# A Nanobody Against a Putative Fis-like DNA-Binding Protein

How do you grip a helical surface where greasy side chains sit right beside charged ones? Nonpolar patches want to be covered, while charges that lose their water need new partners. That was the problem posed by this site on a putative Fis-like DNA-binding protein from bacteria.

The target sequence: MTAESRMLTRDRDIDMPLPSTPDDSGRLCEHVRLAVDQYLRALDGYVANGLYEMVIQEVERPMLEAVLIYCGHNQSKAAQVLGMSRSTLRKKMSQHGLA

The starting binder, a 120-residue nanobody: EVQLVESGGGLVQAGGSLRLSCAASGFSVRSYTMYWYRQAPGKEREWVAAIITVGITGYADSVKGRFTISRDNSKNTVYLQMNSLKPEDTAVYYCNVYIKYGGRPGQNYWGQGTQVTVSS

Co-folded model of the target and the binder:
């Protein structure tokens, strides 16, 4: 099964995948897709609001945390690994309660 | 209710060792990144070590190779083994966790700290 084929033809309930094992895809995009699918199904017809920000915040914090720990909390090194400025990193750290 | 209680601090001569413990309640240490920080008199609190949920650890450069963070999930406790202690390691050591439940703002929780004093 190709991801392109599923995306192009996914308009039926039977295309919803069963929960996979931790090793099934290994790709970040598939983990995010599964999480969003589960969230939308749990809405049970209610209108979603703020989904973009919710998903970005949920992904952003653990990414920043892991890189900071890897870098020994050296913010200059962490900013370099993340590909952002130190000032941007500090802003995001404040937003997420990272010290 | 989330609580963190540090213990194991004390007075030790330079070159000595101590093991700090952080007993947690109200959450499982298995499920969250656990941190150690320290604060020397007149200085800002500084990060020391962390252990993330999959067991990967990180250390500040000043302690790398001398300190080891670990956890015991069955006792719901995190440890900081401190070897080759130096006078500059003198500080109050704090355990910390950040917990976010869905739909609510996350919160940092701190213990009361345990004093470590390293004499020259």

All the structures and binding outcomes here came from computation, and none from measurement. Numbering is sequential along each chain, with no antibody scheme applied. At each step, a script mutated the best design so far, the incumbent, and the variant was compared with it.

## The CDR3 loop and its surroundings

We begin with G103W, in CDR3. The starting nanobody could not be placed reliably on the target, so the glycine had no contacts to report. Predicted affinity increased, and this variant became the incumbent. The tryptophan lay against target A35, Y39, M54, V55 and E58. Its broad ring probably supplied an anchor, covering a mostly nonpolar patch that glycine had no side chain to reach.

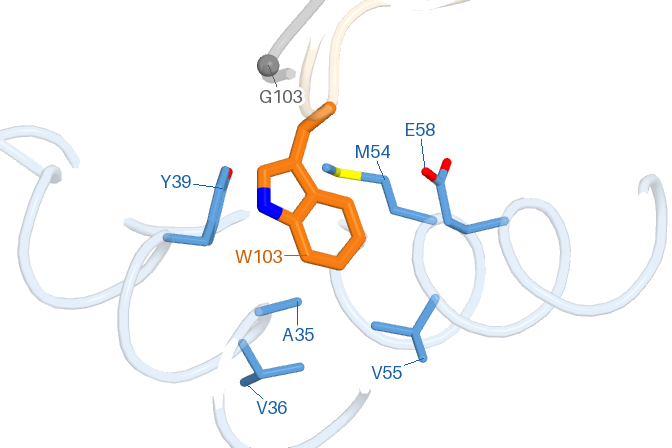
G103W near target A35, Y39, M54, V55 and E58, with the old binder overlaid on the new pose; in close-ups, old side chains are gray, new ones orange and target residues blue. Each close-up shows one of several predicted models, with close polar atoms joined by dashes; only those that persist from model to model count as bonds in the text.

The second step paired Y59F in CDR2 with G102N in CDR3. The tyrosine had grazed target G72, and the glycine target E58. The pair scored above the incumbent and was kept. Both contacts stayed faint, but hydrogen bonds appeared elsewhere, from the binder's W103 backbone to target E58 and from binder N108 to the backbone of target G97. Binder K100 lost its packing against target E58. The benefit may have come from a better-seated loop, though neither mutation can be credited alone.

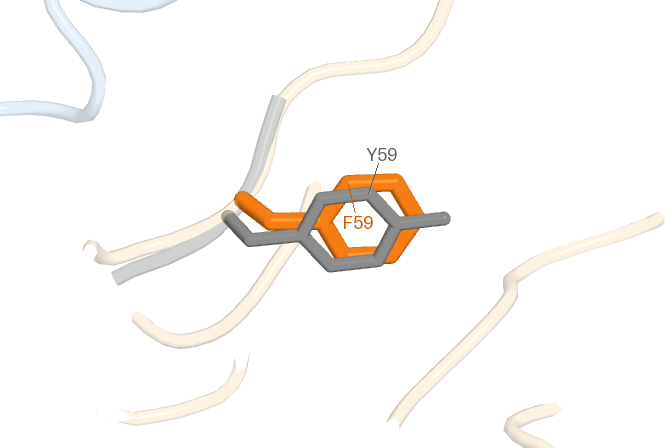
Y59F, with no target residue close enough to draw.

Next came R104P, at an arginine that only brushed target E58. The result was a large predicted loss, and the complex could no longer be modelled with confidence. Proline restricts the backbone and removes its amide hydrogen, which may have distorted the loop right beside the tryptophan.

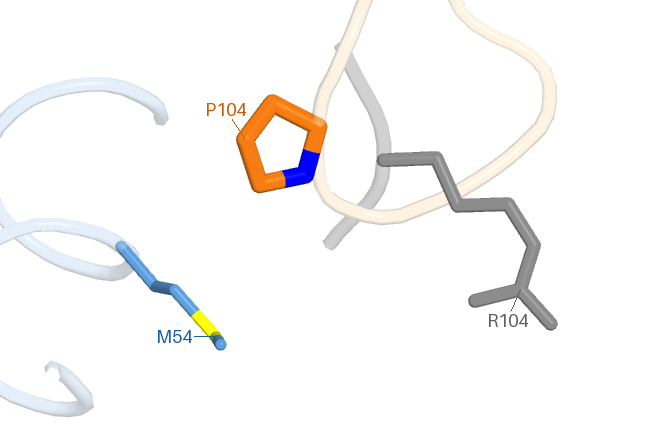
R104P, shown with target M54.

K100R exchanged one positive residue for another, where the CDR3 lysine formed a salt bridge with target E58. It was inferior by the score. The arginine kept the bridge and also rested against target Q57 and E58, so the contacts do not explain the loss. Perhaps its bulkier tip suited the space less well.

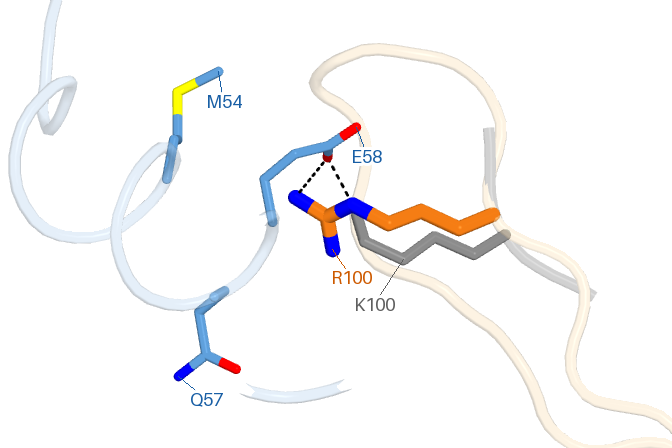
K100R beside target M54, Q57 and E58.

Step five combined I52T, F59Y, K100R and W103S. In CDR2, the isoleucine and phenylalanine had lightly touched target I69 and G72, respectively; the lysine held its salt bridge, and the tryptophan covered its patch. Predicted affinity decreased. The CDR2 contacts stayed marginal, and the arginine kept the bridge while hydrogen-bonding to target Q57, but the serine had no lasting contact. Losing the ring was a likely cost, although K100R had already been unfavorable alone.

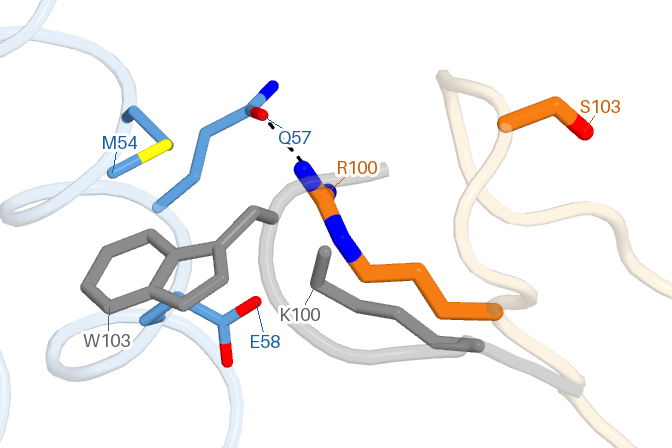
W103S and K100R near target M54, Q57 and E58, with the old binder overlaid on the new pose.

## Contacts from CDR2 and CDR3

Now consider A50V, F59L and N108H together. The CDR2 alanine had sat against target I69, the phenylalanine had skimmed target G72, and the asparagine had hydrogen-bonded to the backbone of target G97. The predicted effect was strongly negative, and no dependable binding geometry emerged. Valine may have crowded a snug contact, or histidine may have missed the hydrogen bond.

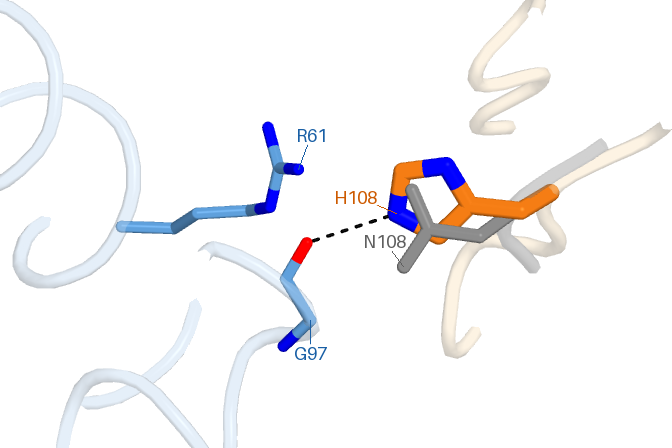
N108H near target R61 and G97.

N102R placed a long, charged side chain where the asparagine had just reached target E58. The variant scored about level with the incumbent and was not adopted. The arginine did make a hydrogen bond to target Q38, but an exposed bond may do little more than replace one with water.

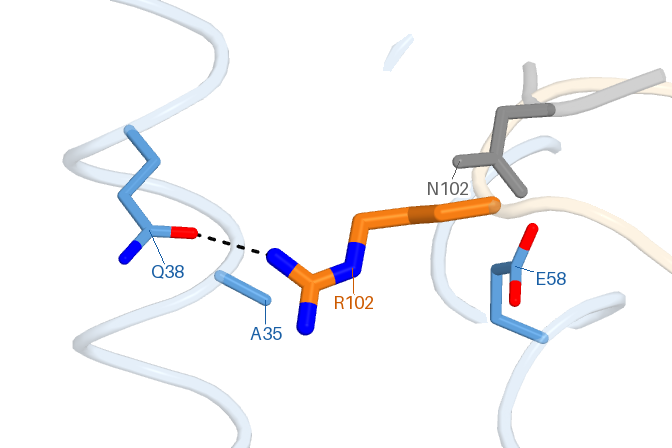
N102R with target A35, Q38 and E58.

Step eight brought F59Y, Y98F, N102Y and W103P. The old residues at 59 and 102 had made only glancing contacts, whereas Y98 in CDR3 leaned on target R61 and W103 had its patch and backbone hydrogen bond. This design scored far below the incumbent, with no trustworthy placement. Proline at 103 removed the large ring and constrained the backbone, making it a plausible culprit, but the other mutations may have contributed.

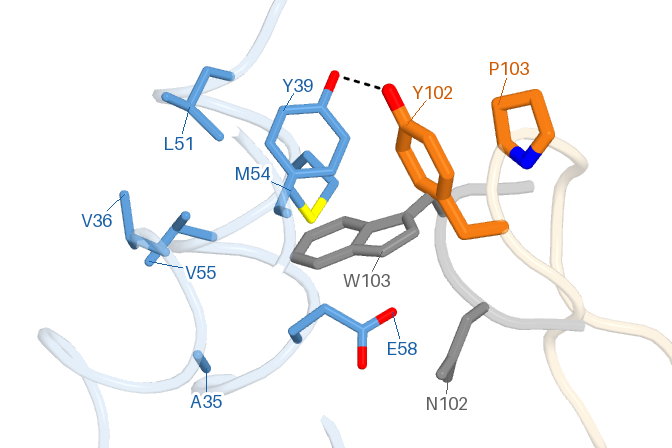
W103P and N102Y near target A35, Y39, M54, V55 and E58.

## CDR1 and the edges of the interface

Y35P, I52V, G58E and R104G then spanned all three loops. The CDR1 tyrosine had pressed against target E65 and hydrogen-bonded to it. Binder I52 and G58 had grazed target I69, and R104 had grazed target E58. The set gave a predicted loss.

The nanobody moved, and the proline made no sustained contact. The new valine and glutamate settled against target I69, the glycine's backbone hydrogen-bonded to target E58, and framework W47 bonded to target H73. Meanwhile, binder A50 left target I69, and W103 lost its backbone hydrogen bond. The new contacts apparently did not repay the rearrangement.

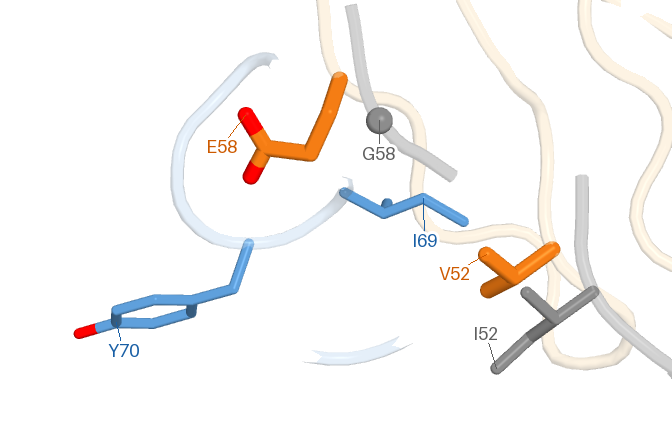
G58E and I52V beside target I69 and Y70.

The tenth step made S31D, I52A, Y101G and R104L. The CDR1 serine had no regular partner, the isoleucine brushed target I69, and the tyrosine and arginine brushed target E58. The variant was superior by the score, and all four mutations were carried forward. Yet D31 and A52 stayed clear of the target, while G101 and L104 still only skimmed target E58. The contacts offer no explanation, though a change in the loops' preferred shape is possible.

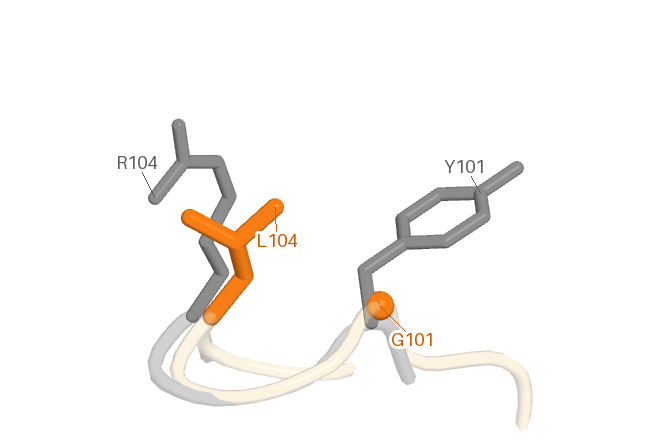
Y101G and R104L, with no target residue within drawing range.

Then came Y35N, I56V and Q107E. The tyrosine had its hydrogen bond and packing with target E65, the CDR2 isoleucine just reached target I69, and the CDR3 glutamine had no consistent contact. The predicted effect was positive, making this the new incumbent. None of the new residues engaged the target steadily, so the source of the gain was unclear. It did show that the tyrosine's hydrogen bond was dispensable in this combination.

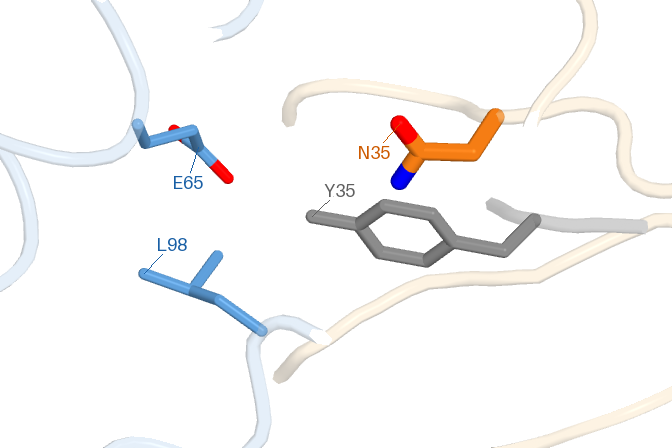
Y35N with target E65 and L98.

## The residues facing the target's charges

F59M, K100R and G101K altered the binder's salt bridge to target E58, along with faint contacts from F59 to target G72 and from G101 to target E58. Predicted affinity decreased sharply. The methionine stayed marginal, the arginine bridged to and lay against target E58, and the new lysine found no stable partner. The W103 backbone hydrogen bond also disappeared, suggesting that the loop had been disturbed. Extra positive charge near a glutamate was evidently not enough.

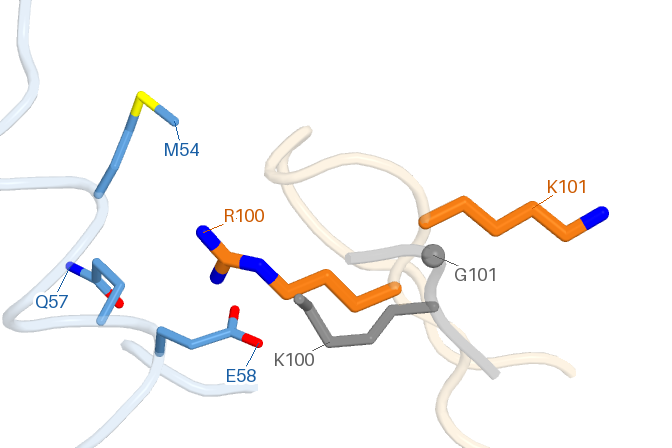
K100R and G101K near target M54, Q57 and E58.

Step thirteen joined Y98R with L104Y. The tyrosine had rested on target R61, and the leucine had hardly touched target E58. By the score, the pair was far inferior, and its position on the target became uncertain. Putting an arginine opposite another arginine was one likely problem, though this step could not separate the two mutations.

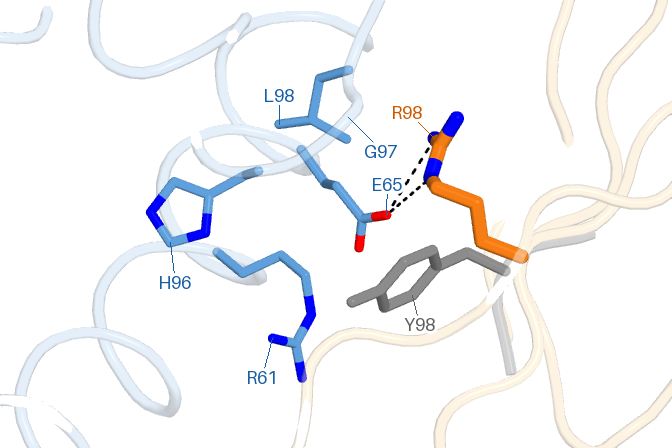
Y98R among target R61, E65, H96, G97 and L98.

What about T33S, G58R and G101N? The CDR1 threonine had both hydrogen-bonded to and nestled against target E65, while the binder's glycines at 58 and 101 had grazed target I69 and E58, respectively. A large predicted loss followed, with no convincing model of the complex. Serine kept the hydroxyl but gave up a methyl group, and replacing the glycines added bulk and limited backbone freedom. Any of these could have mattered.

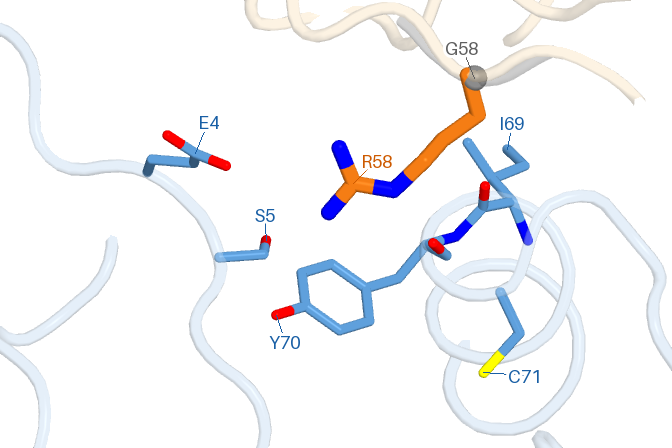
G58R near target I69, Y70 and C71, with the variant overlaid on the earlier design's pose.

## The CDR1 side and the CDR3 aromatics

The next step combined S28T, N35Y, G101P and W103G. Neither CDR1 residue had held on to the target, G101 had brushed target E58, and W103 had filled its patch. The variant scored far below the incumbent. The restored tyrosine regained its hydrogen bond to target E65, but residues 28, 101 and 103 made no persistent contact. The nanobody shifted, and framework W47 lost its contact with target I69. One recovered hydrogen bond probably could not offset an uncovered patch and a stiffened loop.

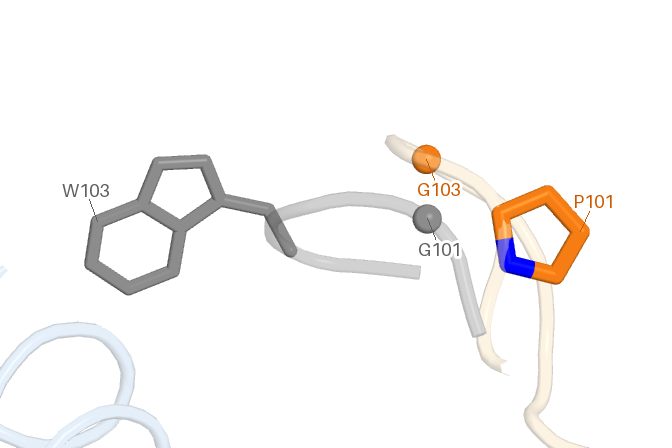
W103G and G101P, with the old binder overlaid on the new pose and no target residue near enough to draw.

Y98R was then tried alone, again replacing the ring that lay against target R61. Its predicted effect was strongly negative, and the nanobody could not be confidently positioned. This mutation was therefore sufficient for a large loss. An aromatic face can pack favorably against an arginine, so the swap likely removed a useful contact and added charge repulsion.

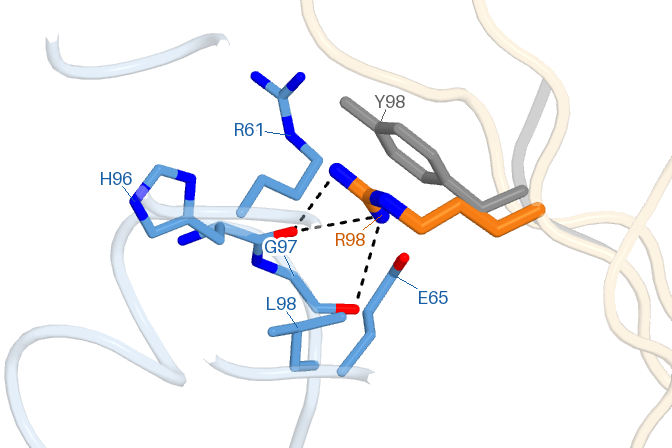
Y98R as a single mutation, with target R61, E65, H96, G97 and L98.

S28R changed a CDR1 serine that made no steady approach to the target. Predicted affinity was essentially unchanged, and the incumbent stayed. The arginine found no partner either, as one might expect for a position facing solvent.

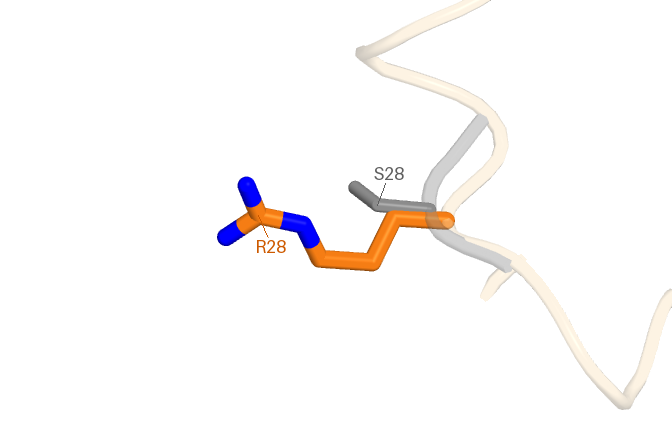
S28R, with no target residue close enough to show.

N102F with W103G effectively moved the aromatic ring back by one position. The asparagine had merely grazed target E58, while the tryptophan had covered target A35, Y39, M54, V55 and E58. The pair was inferior by the score. With the nanobody repositioned, the phenylalanine lay against target Y39, M54 and E58, and the glycine skimmed target M54 and E58. The smaller ring seemed to be only a partial substitute, missing target A35 and V55.

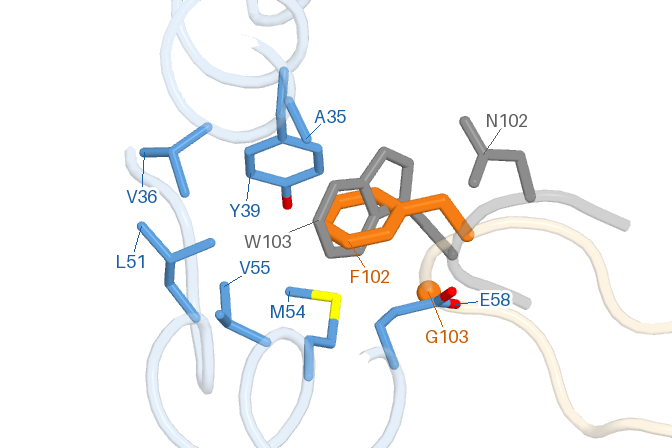
W103G and N102F near target A35, Y39, M54, V55 and E58.

In step nineteen, G58E and Y98N replaced a glycine that brushed target I69 and the tyrosine that leaned on target R61. Predicted affinity decreased steeply, and no reliable arrangement was found. Asparagine brought no positive charge, so the missing ring may have mattered in itself, although the glutamate could also have been responsible.

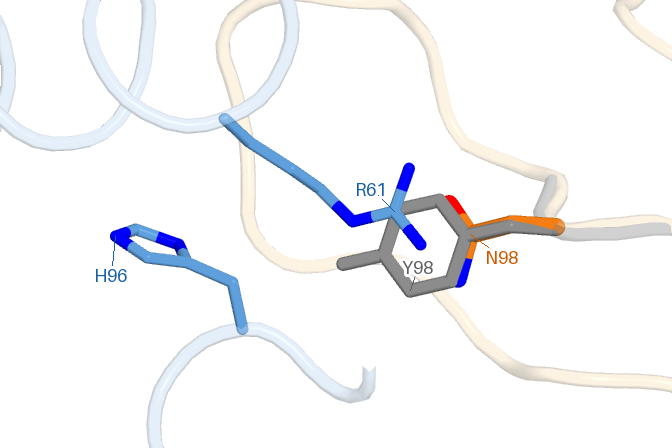
Y98N beside target R61 and H96, with the variant overlaid on the earlier design's pose.

## The interface as a whole

The best design was the one from step eleven, carrying S31D, Y35N, I52A, I56V, Y59F, Y101G, G102N, G103W, R104L and Q107E. It scored far above the start, and its predicted interface was moderately confident.

Its sequence: EVQLVESGGGLVQAGGSLRLSCAASGFSVRDYTMNWYRQAPGKEREWVAAIATVGVTGFADSVKGRFTISRDNSKNTVYLQMNSLKPEDTAVYYCNVYIKGNWLPGENYWGQGTQVTVSS

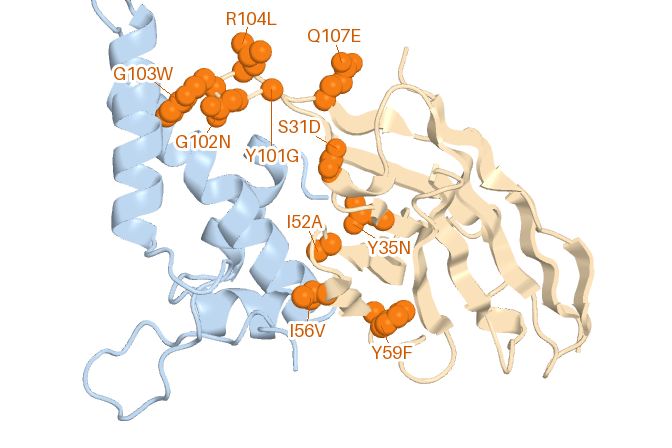
The final complex, with the target in pale blue, the binder in pale orange and side chains that differ from the start as orange spheres.

So what did this target want? The predictions favored a large aromatic, tryptophan, at binder position 103, covering target A35, Y39, M54 and V55, with its backbone hydrogen-bonded to target E58. They favored tyrosine at 98 against target R61, and lysine over arginine at 100 for the salt bridge to target E58.

Around that core, binder T33 offered a small hydroxyl-bearing side chain to target E65, and N108 offered an amide to the backbone of target G97. The binder's compact A50 met target I69, while framework W47 spread over target I69, G72 and H73. None of these was mutated alone, so their individual importance was less certain.

The predictions argued against removing the ring at 103, putting arginine at 98 or 100, and placing proline at 104. Other prolines, and replacements for binder G58, also appeared only in designs with predicted losses, though always alongside other mutations. Above all, the predictions favored keeping the aromatic contacts and the loop that presented them over collecting extra polar contacts at the rim.